# Mutating a nanobody against a Bacillaceae transglycosylase

The target is a transglycosylase from Bacillaceae: MDASKLNCICDQCSKPIKVKKTKKNLYTDGDKGKVYVHYFVCPNCLAKYPFHAESDEINVLVKEQQRLRKEIPKVVMDDVLEEERTTKIHAEMNENKKKIKKLQQEYKVLFKLDNS

The starting nanobody, numbered sequentially along its chain: EVQLVESGGGLVQPGGSLRLSCAASGRTDDINVMAWFRQAPGQEREFVAGIFLLSRYTLYADSVRGRFTNSRDNSKNTLYLQMNSLRAEDTAVYYCAASSDAAALRYPRRDGFDYWGQGTLVTVSS

Structure prediction before any mutation:
């Protein structure tokens, strides 16, 4: 991620922040894997600003989405009787996309990632 | 539509424990968060605890952190609030709430939740 896209005005001290580097902390390592919270620090007052959640659960879903996407050309190449299988693959991909989106929204709220 | 039914309220002594239940039924696939609110006489309804249904992470009001625990039974669509070390100021009607929008837990307020139960009274008194 381009750190300059994080540049902002500090909520605590009202001074501009030029983000040069970011840090991450492990939030949890549980049954759904690891969640890291990425943040930067105001150089003037040392306030921490989380901006991204890195999640093993999301990474697994993204890999499954890629696998399903590669399956479609193999099924579609034969125009006989494969329409039902293609429909099932698209339904699974849609459900997977919804789950990723919901998890991203939960993390955004939980870690206050859109406070800038 | 989603229906929420609270149970488990009652009278308990200070320092005691009580477990509230909220059973959700109907189109529960559409909800993303559930929460407990409470309202004491003459007070506005206030947030107590919330849970994200997919990730299962929980949030607590500062006044109850460490004493109350939210949990969920996936098989029964039921949200629980375990209340320990109860104090007189915990006396209130407790409401279960649900929303289809995870943002409802950002700054939890009554108007951010779409579905409400009828409430269950908890009285903490000597």
């Amino acid at each position: 991620m381009d750190a300059s896209k994080l540049n902002c005005i500090c909520d605590q001290c009202s001074k501009p922040i030029k983000v040069k580097k970011t840090k991450k902390n492990l939030y949890t390592d549980g049954d759904k894997g690891k969640v890291y919270v990425h943040y930067f620090v105001c150089p003037n007052c040392l306030a921490k600003y989380p901006f991204h959640a890195e999640s093993d659960e999301i990474n697994v879903l993204v890999k499954e989405q890629q696998r399903l996407r590669k399956e479609i050309p193999k099924v579609v190449m034969d125009d006989v009787l494969e329409e039902e299988r293609t429909t099932k693959i698209h339904a699974e991909m849609n459900e997977n996309k919804k789950k990723i989106k919901k998890l991203q929204q939960e993390y955004k709220v939980l870690f206050k990632l859109d406070n800038s | 539509e989603v229906q929420l039914v609270e149970s488990g309220g009652g009278l308990v002594q200070p320092g005691g424990s009580l477990r509230l239940s909220c059973a959700a039924s109907g189109r529960t696939d559409d909800i993303n968060v559930m929460a407990w609110f409470r309202q004491a006489p003459g007070q506005e309804r206030e947030f107590v605890a919330g849970i994200f249904l997919l990730s299962r992470y929980t949030l607590y009001a500062d006044s109850v952190r460490g004493r109350f625990t939210n949990s969920r039974d996936n098989s029964k669509n039921t949200l629980y609030l375990q209340m320990n070390s109860l104090r007189a100021e915990d006396t209130a009607v407790y409401y279960c709430a649900a929303s289809s929008d995870a943002a409802a837990l950002r700054y939890p307020r009554r108007d951010g939740f779409d579905y409400w139960g009828q409430g269950t009274l908890v009285t903490v008194s000597s």

All structures and outcomes here are computed predictions, and none is an experimental measurement.

1. What happens when the binder's CDR3 takes two mutations, Ala103 to Ile and Arg106 to His? Computed binding goes down, and the starting design remains the baseline. Ala103 only grazes target Val109, while Arg106 rests against Val109, hydrogen-bonds to the backbone of target Lys108 and forms a salt bridge with target Asp114. The variant cannot be placed reliably on the target. A shorter, mostly neutral histidine would probably lose the salt bridge, but the effects of the two mutations cannot be separated.

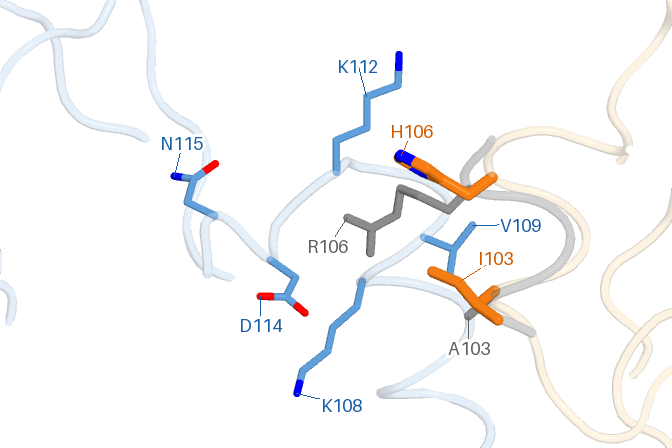
Ala103 to Ile and Arg106 to His, with old side chains gray, new ones orange, and target Lys108, Val109 and Asp114 in blue. The close-ups each come from a single predicted structure, whose polar contacts are dashed; the description keeps to bonds found in a majority of the models.

2. How does Ala102 to Glu, in CDR3, fare? It is predicted to be very damaging and is dropped. The alanine lies against target Glu106. The variant has no dependable modelled complex, but a likely explanation is that the new carboxylate would be repelled by that glutamate.

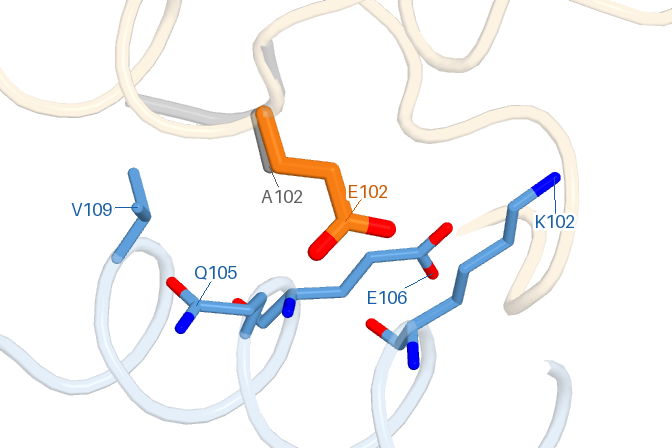
Ala102 to Glu, overlaid on the baseline's pose, near target Lys102, Gln105 and Glu106.

3. What does adding a hydroxyl in CDR2 do, with Phe52 to Tyr? It is expected to hurt badly, so phenylalanine stays. Phe52 sits against Glu106, Val109 and Leu110 on a target helix. The variant's position is uncertain, so it is only an inference that this largely nonpolar spot lacks room or a partner for the hydroxyl.

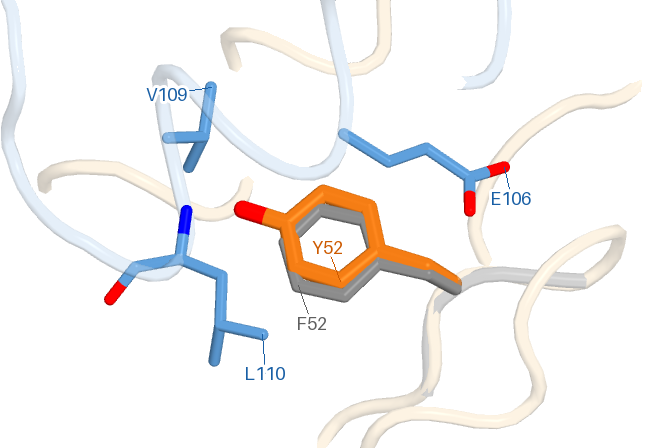
Phe52 to Tyr, overlaid on the baseline's pose, with target Glu106, Val109 and Leu110.

4. What follows from Ala103 to Glu in CDR3? The mutation is predicted to be helpful and enters the baseline. The longer side chain lies against target Val109, which alanine hardly reaches. However, it also comes near the negative target Asp114, and binder Arg56 now approaches the positive target Lys32. The added packing may outweigh these like-charge pairings, but the contacts do not clearly explain the gain.

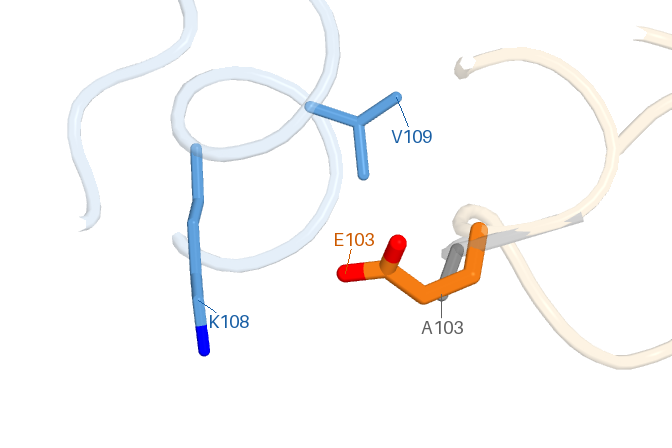
Ala103 to Glu beside target Lys108 and Val109.

5. What if a CDR3 charge is reversed, with Arg106 to Asp? This is predicted to diminish binding, and arginine is kept. Aspartate still touches target Val109 and trades the salt bridge to target Asp114 for one to target Lys112. Binder Glu103 is no longer near Asp114, but binder Leu54 loses contact with target Lys99. Salt bridges appear not to be interchangeable here, perhaps because the shorter side chain shifts how the binder sits.

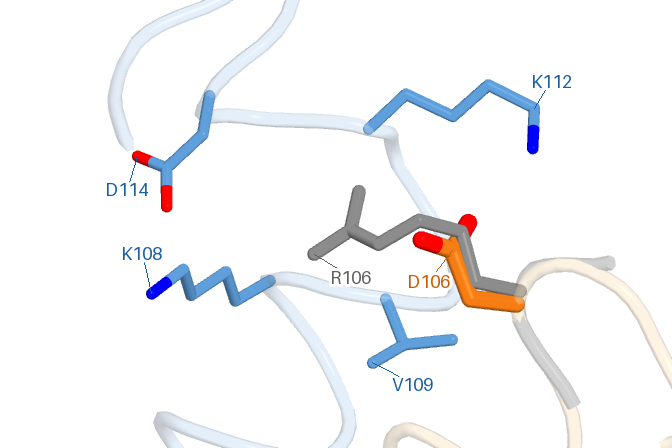
Arg106 to Asp with target Val109, Lys112 and Asp114.

6. How does the design respond to Ala102 to Phe? Computed binding goes up, making this variant the baseline. The ring keeps alanine's contacts with target Gln105 and Glu106 and also reaches target Lys102. Elsewhere, binder Tyr57 meets target Val35, binder Leu59 meets target Leu110 and binder Tyr107 meets target Lys112, although binder Glu103 leaves target Val109. Unlike glutamate, phenylalanine can plausibly cover the hydrocarbon stems of the helix's polar side chains without adding repulsion.

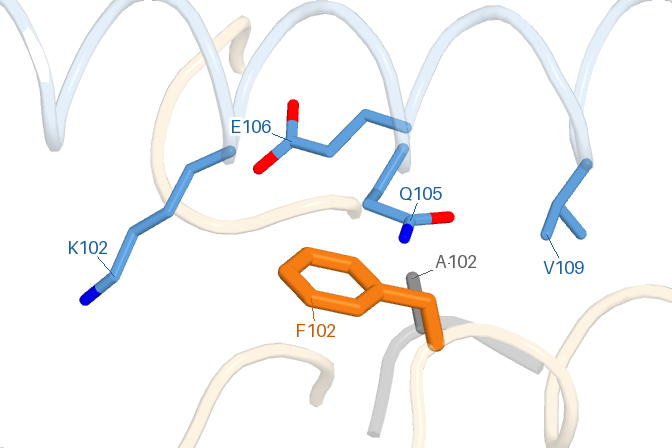
Ala102 to Phe with target Lys102, Gln105 and Glu106.

7. What is the effect of Thr58 to Ala in CDR2? It is predicted to be harmless but brings no gain, so the baseline stands. Neither residue makes lasting contact with the target, which probably explains the indifference.

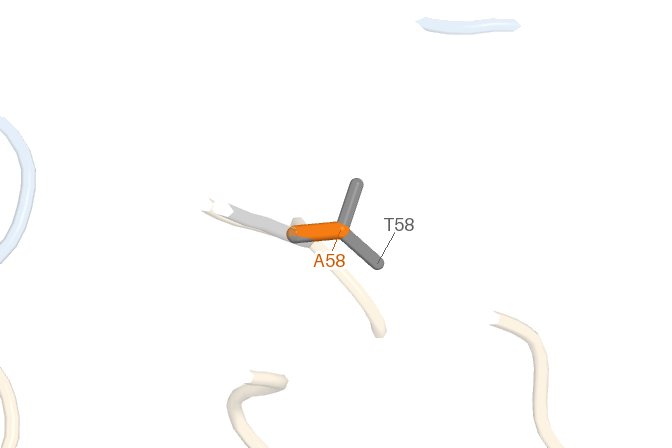
Thr58 to Ala, with no target residue near enough to be drawn.

8. What comes of Phe52 to Lys? Computed binding goes down sharply, and the mutation is discarded. No trustworthy bound arrangement emerges. Lysine replaces the ring that lies against target Val109 and Leu110 with a flexible, charged chain, and any attraction to nearby target Glu106 apparently fails to compensate.

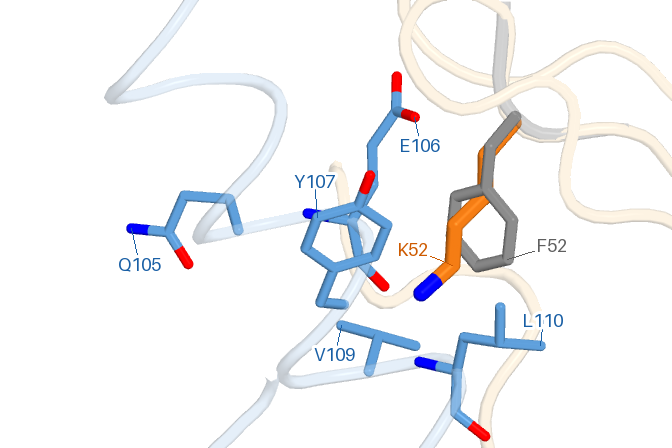
Phe52 to Lys, overlaid on the baseline's pose, with target Glu106, Val109 and Leu110.

9. What does a larger ring do in CDR2, with Tyr57 to Trp? It is predicted to be tolerated, with no real change, and tyrosine stays. Tyr57 touches target Tyr27, Val35, Tyr107 and Leu110. Tryptophan gives up target Tyr107 and adds target Thr28, Asp29 and Phe111. Binder Thr58 also gains hydrogen bonds to Asp29, and binder Arg56 leans on target Lys32. A broader footprint thus need not improve predicted binding, and the contacts leave the reason open.

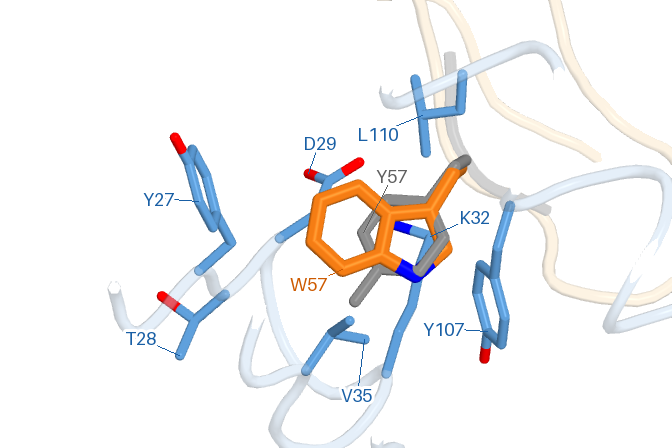
Tyr57 to Trp among target Tyr27, Asp29, Val35, Tyr107 and Leu110.

10. How do Leu53 to Glu in CDR2 and Arg106 to Met in CDR3 fare together? The pair is predicted to be very harmful, and neither is kept. Methionine still lies on target Val109 but cannot form the salt bridge to target Asp114. Binder Leu59 and Tyr107 also lose their contacts with target Leu110 and Lys112, respectively. Position 53 only brushes target Glu106 before and after, though glutamate brings another negative charge to that area. Either mutation, or both, could be responsible.

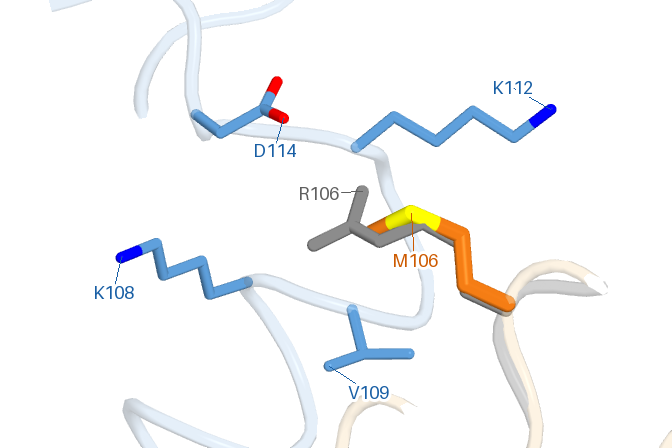
Arg106 to Met with target Val109, Lys112 and Asp114.

11. What happens with Ser55 to Asp in CDR2? It is expected to hurt severely, leaving the baseline unchanged. Ser55 hydrogen-bonds to target Glu106 through both its backbone and its side chain. The variant's placement is unresolved, but replacing a hydroxyl donor with a carboxylate would probably turn attraction into repulsion.

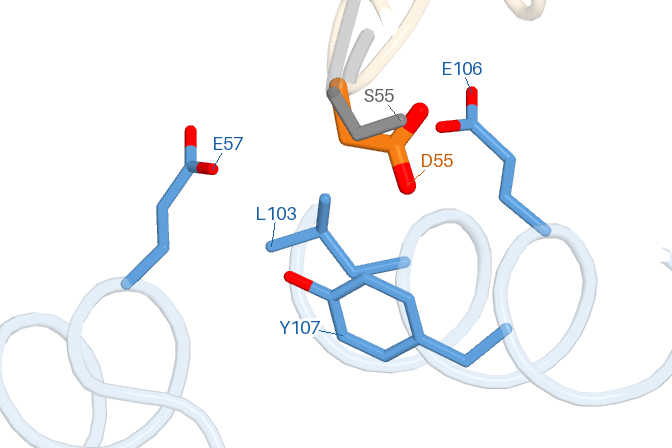
Ser55 to Asp, overlaid on the baseline's pose, near target Glu57, Leu103 and Glu106.

12. What results from combining Leu54 to Val and Tyr57 to Ile in CDR2? Together they are predicted to boost binding, and both join the baseline. Valine preserves leucine's contacts with target Lys99, Lys102 and Leu103, along with the backbone hydrogen bond to target Glu106. Isoleucine keeps target Tyr27, Tyr107 and Leu110 but loses Val35. The backbone of binder Leu53 now also hydrogen-bonds to Glu106. The smaller, branched side chains may let the loop settle better around that glutamate, though neither mutation can be credited alone.

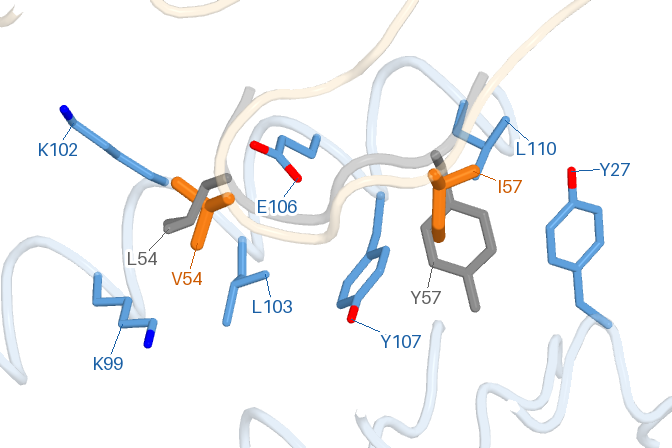
Leu54 to Val and Tyr57 to Ile with target Tyr27, Leu103, Glu106, Tyr107 and Leu110.

13. How does Phe52 to His compare with the baseline? Computed binding goes down, so Phe52 remains. Histidine touches the same target residues, Glu106, Val109 and Leu110, while binder Tyr107 loses contact with target Lys112. Its smaller, more polar ring probably suits this patch less well. Tyrosine, lysine and histidine all add polarity here, which suggests a preference for a nonpolar side chain.

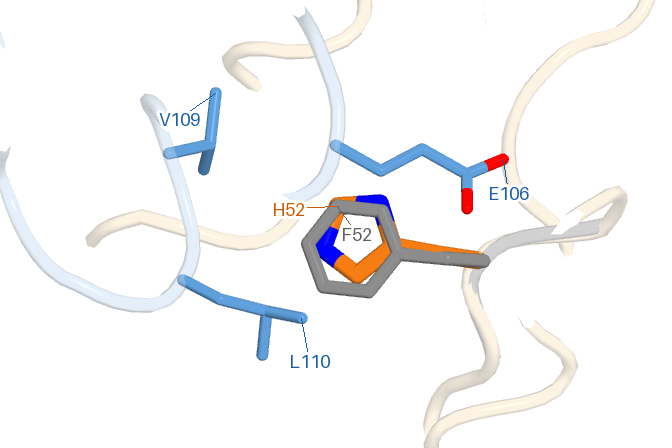
Phe52 to His with target Glu106, Val109 and Leu110.

14. What does Ser55 to Asp do now that the loop carries Val54 and Ile57? It is again predicted to be very damaging and is set aside. Aspartate keeps the backbone hydrogen bond to target Glu106 and touches target Leu103, but serine's side-chain bond gives way to a negative charge beside Glu106. Binder Val54 gains contact with that glutamate, while binder Leu53 loses its backbone bond to it. This supports the repulsion inferred earlier.

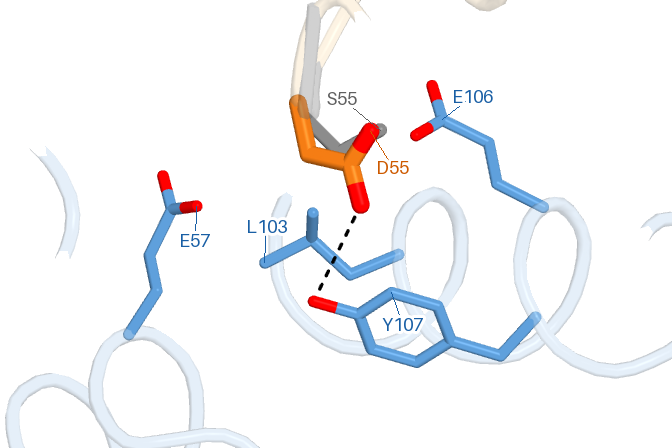
Ser55 to Asp with target Glu57, Leu103, Glu106 and Tyr107.

15. What about Arg106 to Phe in CDR3? The mutation is predicted to be harmful and is not carried forward. The ring lies against target Val109 and Lys112, but the salt bridge to target Asp114 disappears, as does the packing by binder Leu59 and Tyr107. Every variant that replaces Arg106 lowers computed binding, which points to a need for its reach and positive charge.

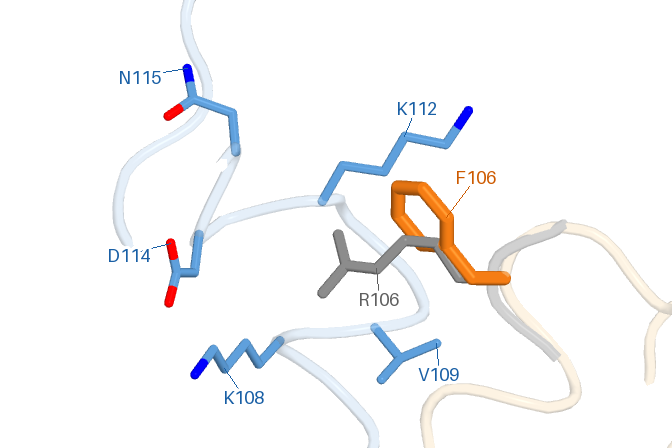
Arg106 to Phe with target Val109, Lys112 and Asp114.

16. What changes with Leu59 to Ile in CDR2? Computed binding holds about level, and leucine stays. Leu59 rests on target Leu110, whereas isoleucine only skims it, suggesting that this contact is a minor one.

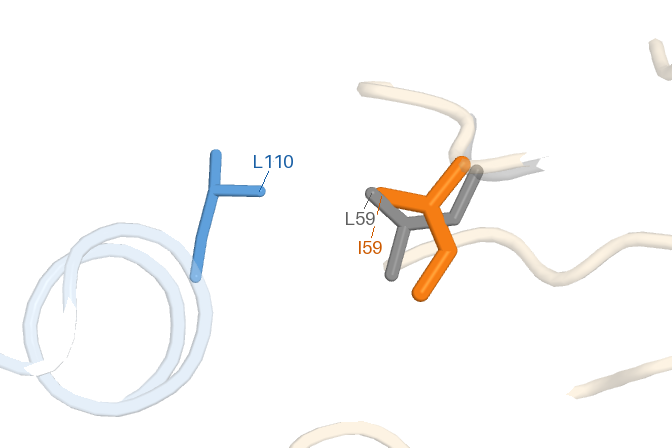
Leu59 to Ile beside target Leu110.

The best design carries Leu54 to Val, Tyr57 to Ile, Ala102 to Phe and Ala103 to Glu. It is predicted to bind far better than the starting nanobody, and its interface is modelled with confidence.

Its sequence: EVQLVESGGGLVQPGGSLRLSCAASGRTDDINVMAWFRQAPGQEREFVAGIFLVSRITLYADSVRGRFTNSRDNSKNTLYLQMNSLRAEDTAVYYCAASSDFEALRYPRRDGFDYWGQGTLVTVSS

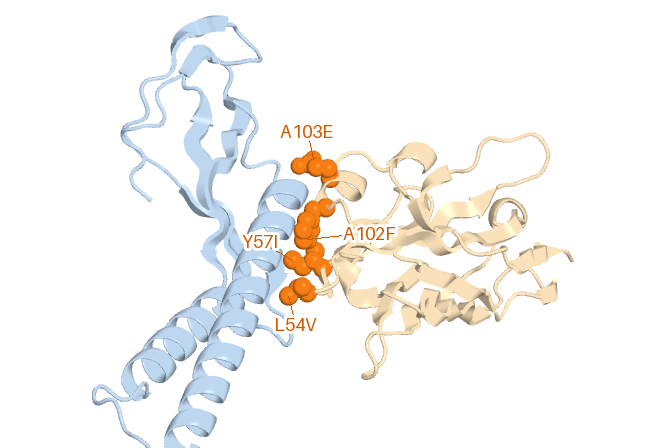
The whole final complex, with the target pale blue, the binder pale orange and the side chains that differ from the start as orange spheres.

The predictions favor a binder that surrounds target Glu106 with hydrogen-bond donors and covers the nonpolar surface beside it. In CDR2, the backbone of positions 53 to 55 and the hydroxyl of Ser55 supply the donors. Position 52 does best with phenylalanine against target Val109 and Leu110, and compact hydrophobic residues at 54 and 57 are favored as a pair. Binder Arg56 forms a salt bridge with target Asp31, though its importance is untested.

In CDR3, the predictions favor a nonpolar ring at 102 lying along the target helix, and arginine at 106 reaching target Asp114. Glutamate is preferred to alanine at 103, for unclear reasons.

They disfavor acidic side chains at binder positions 55 and 102, both next to target Glu106, as well as added polarity at 52 and the loss of Arg106. Tryptophan at 57, alanine at 58 and isoleucine at 59 are each predicted to be tolerated in the baseline where they are tried, without offering an advantage.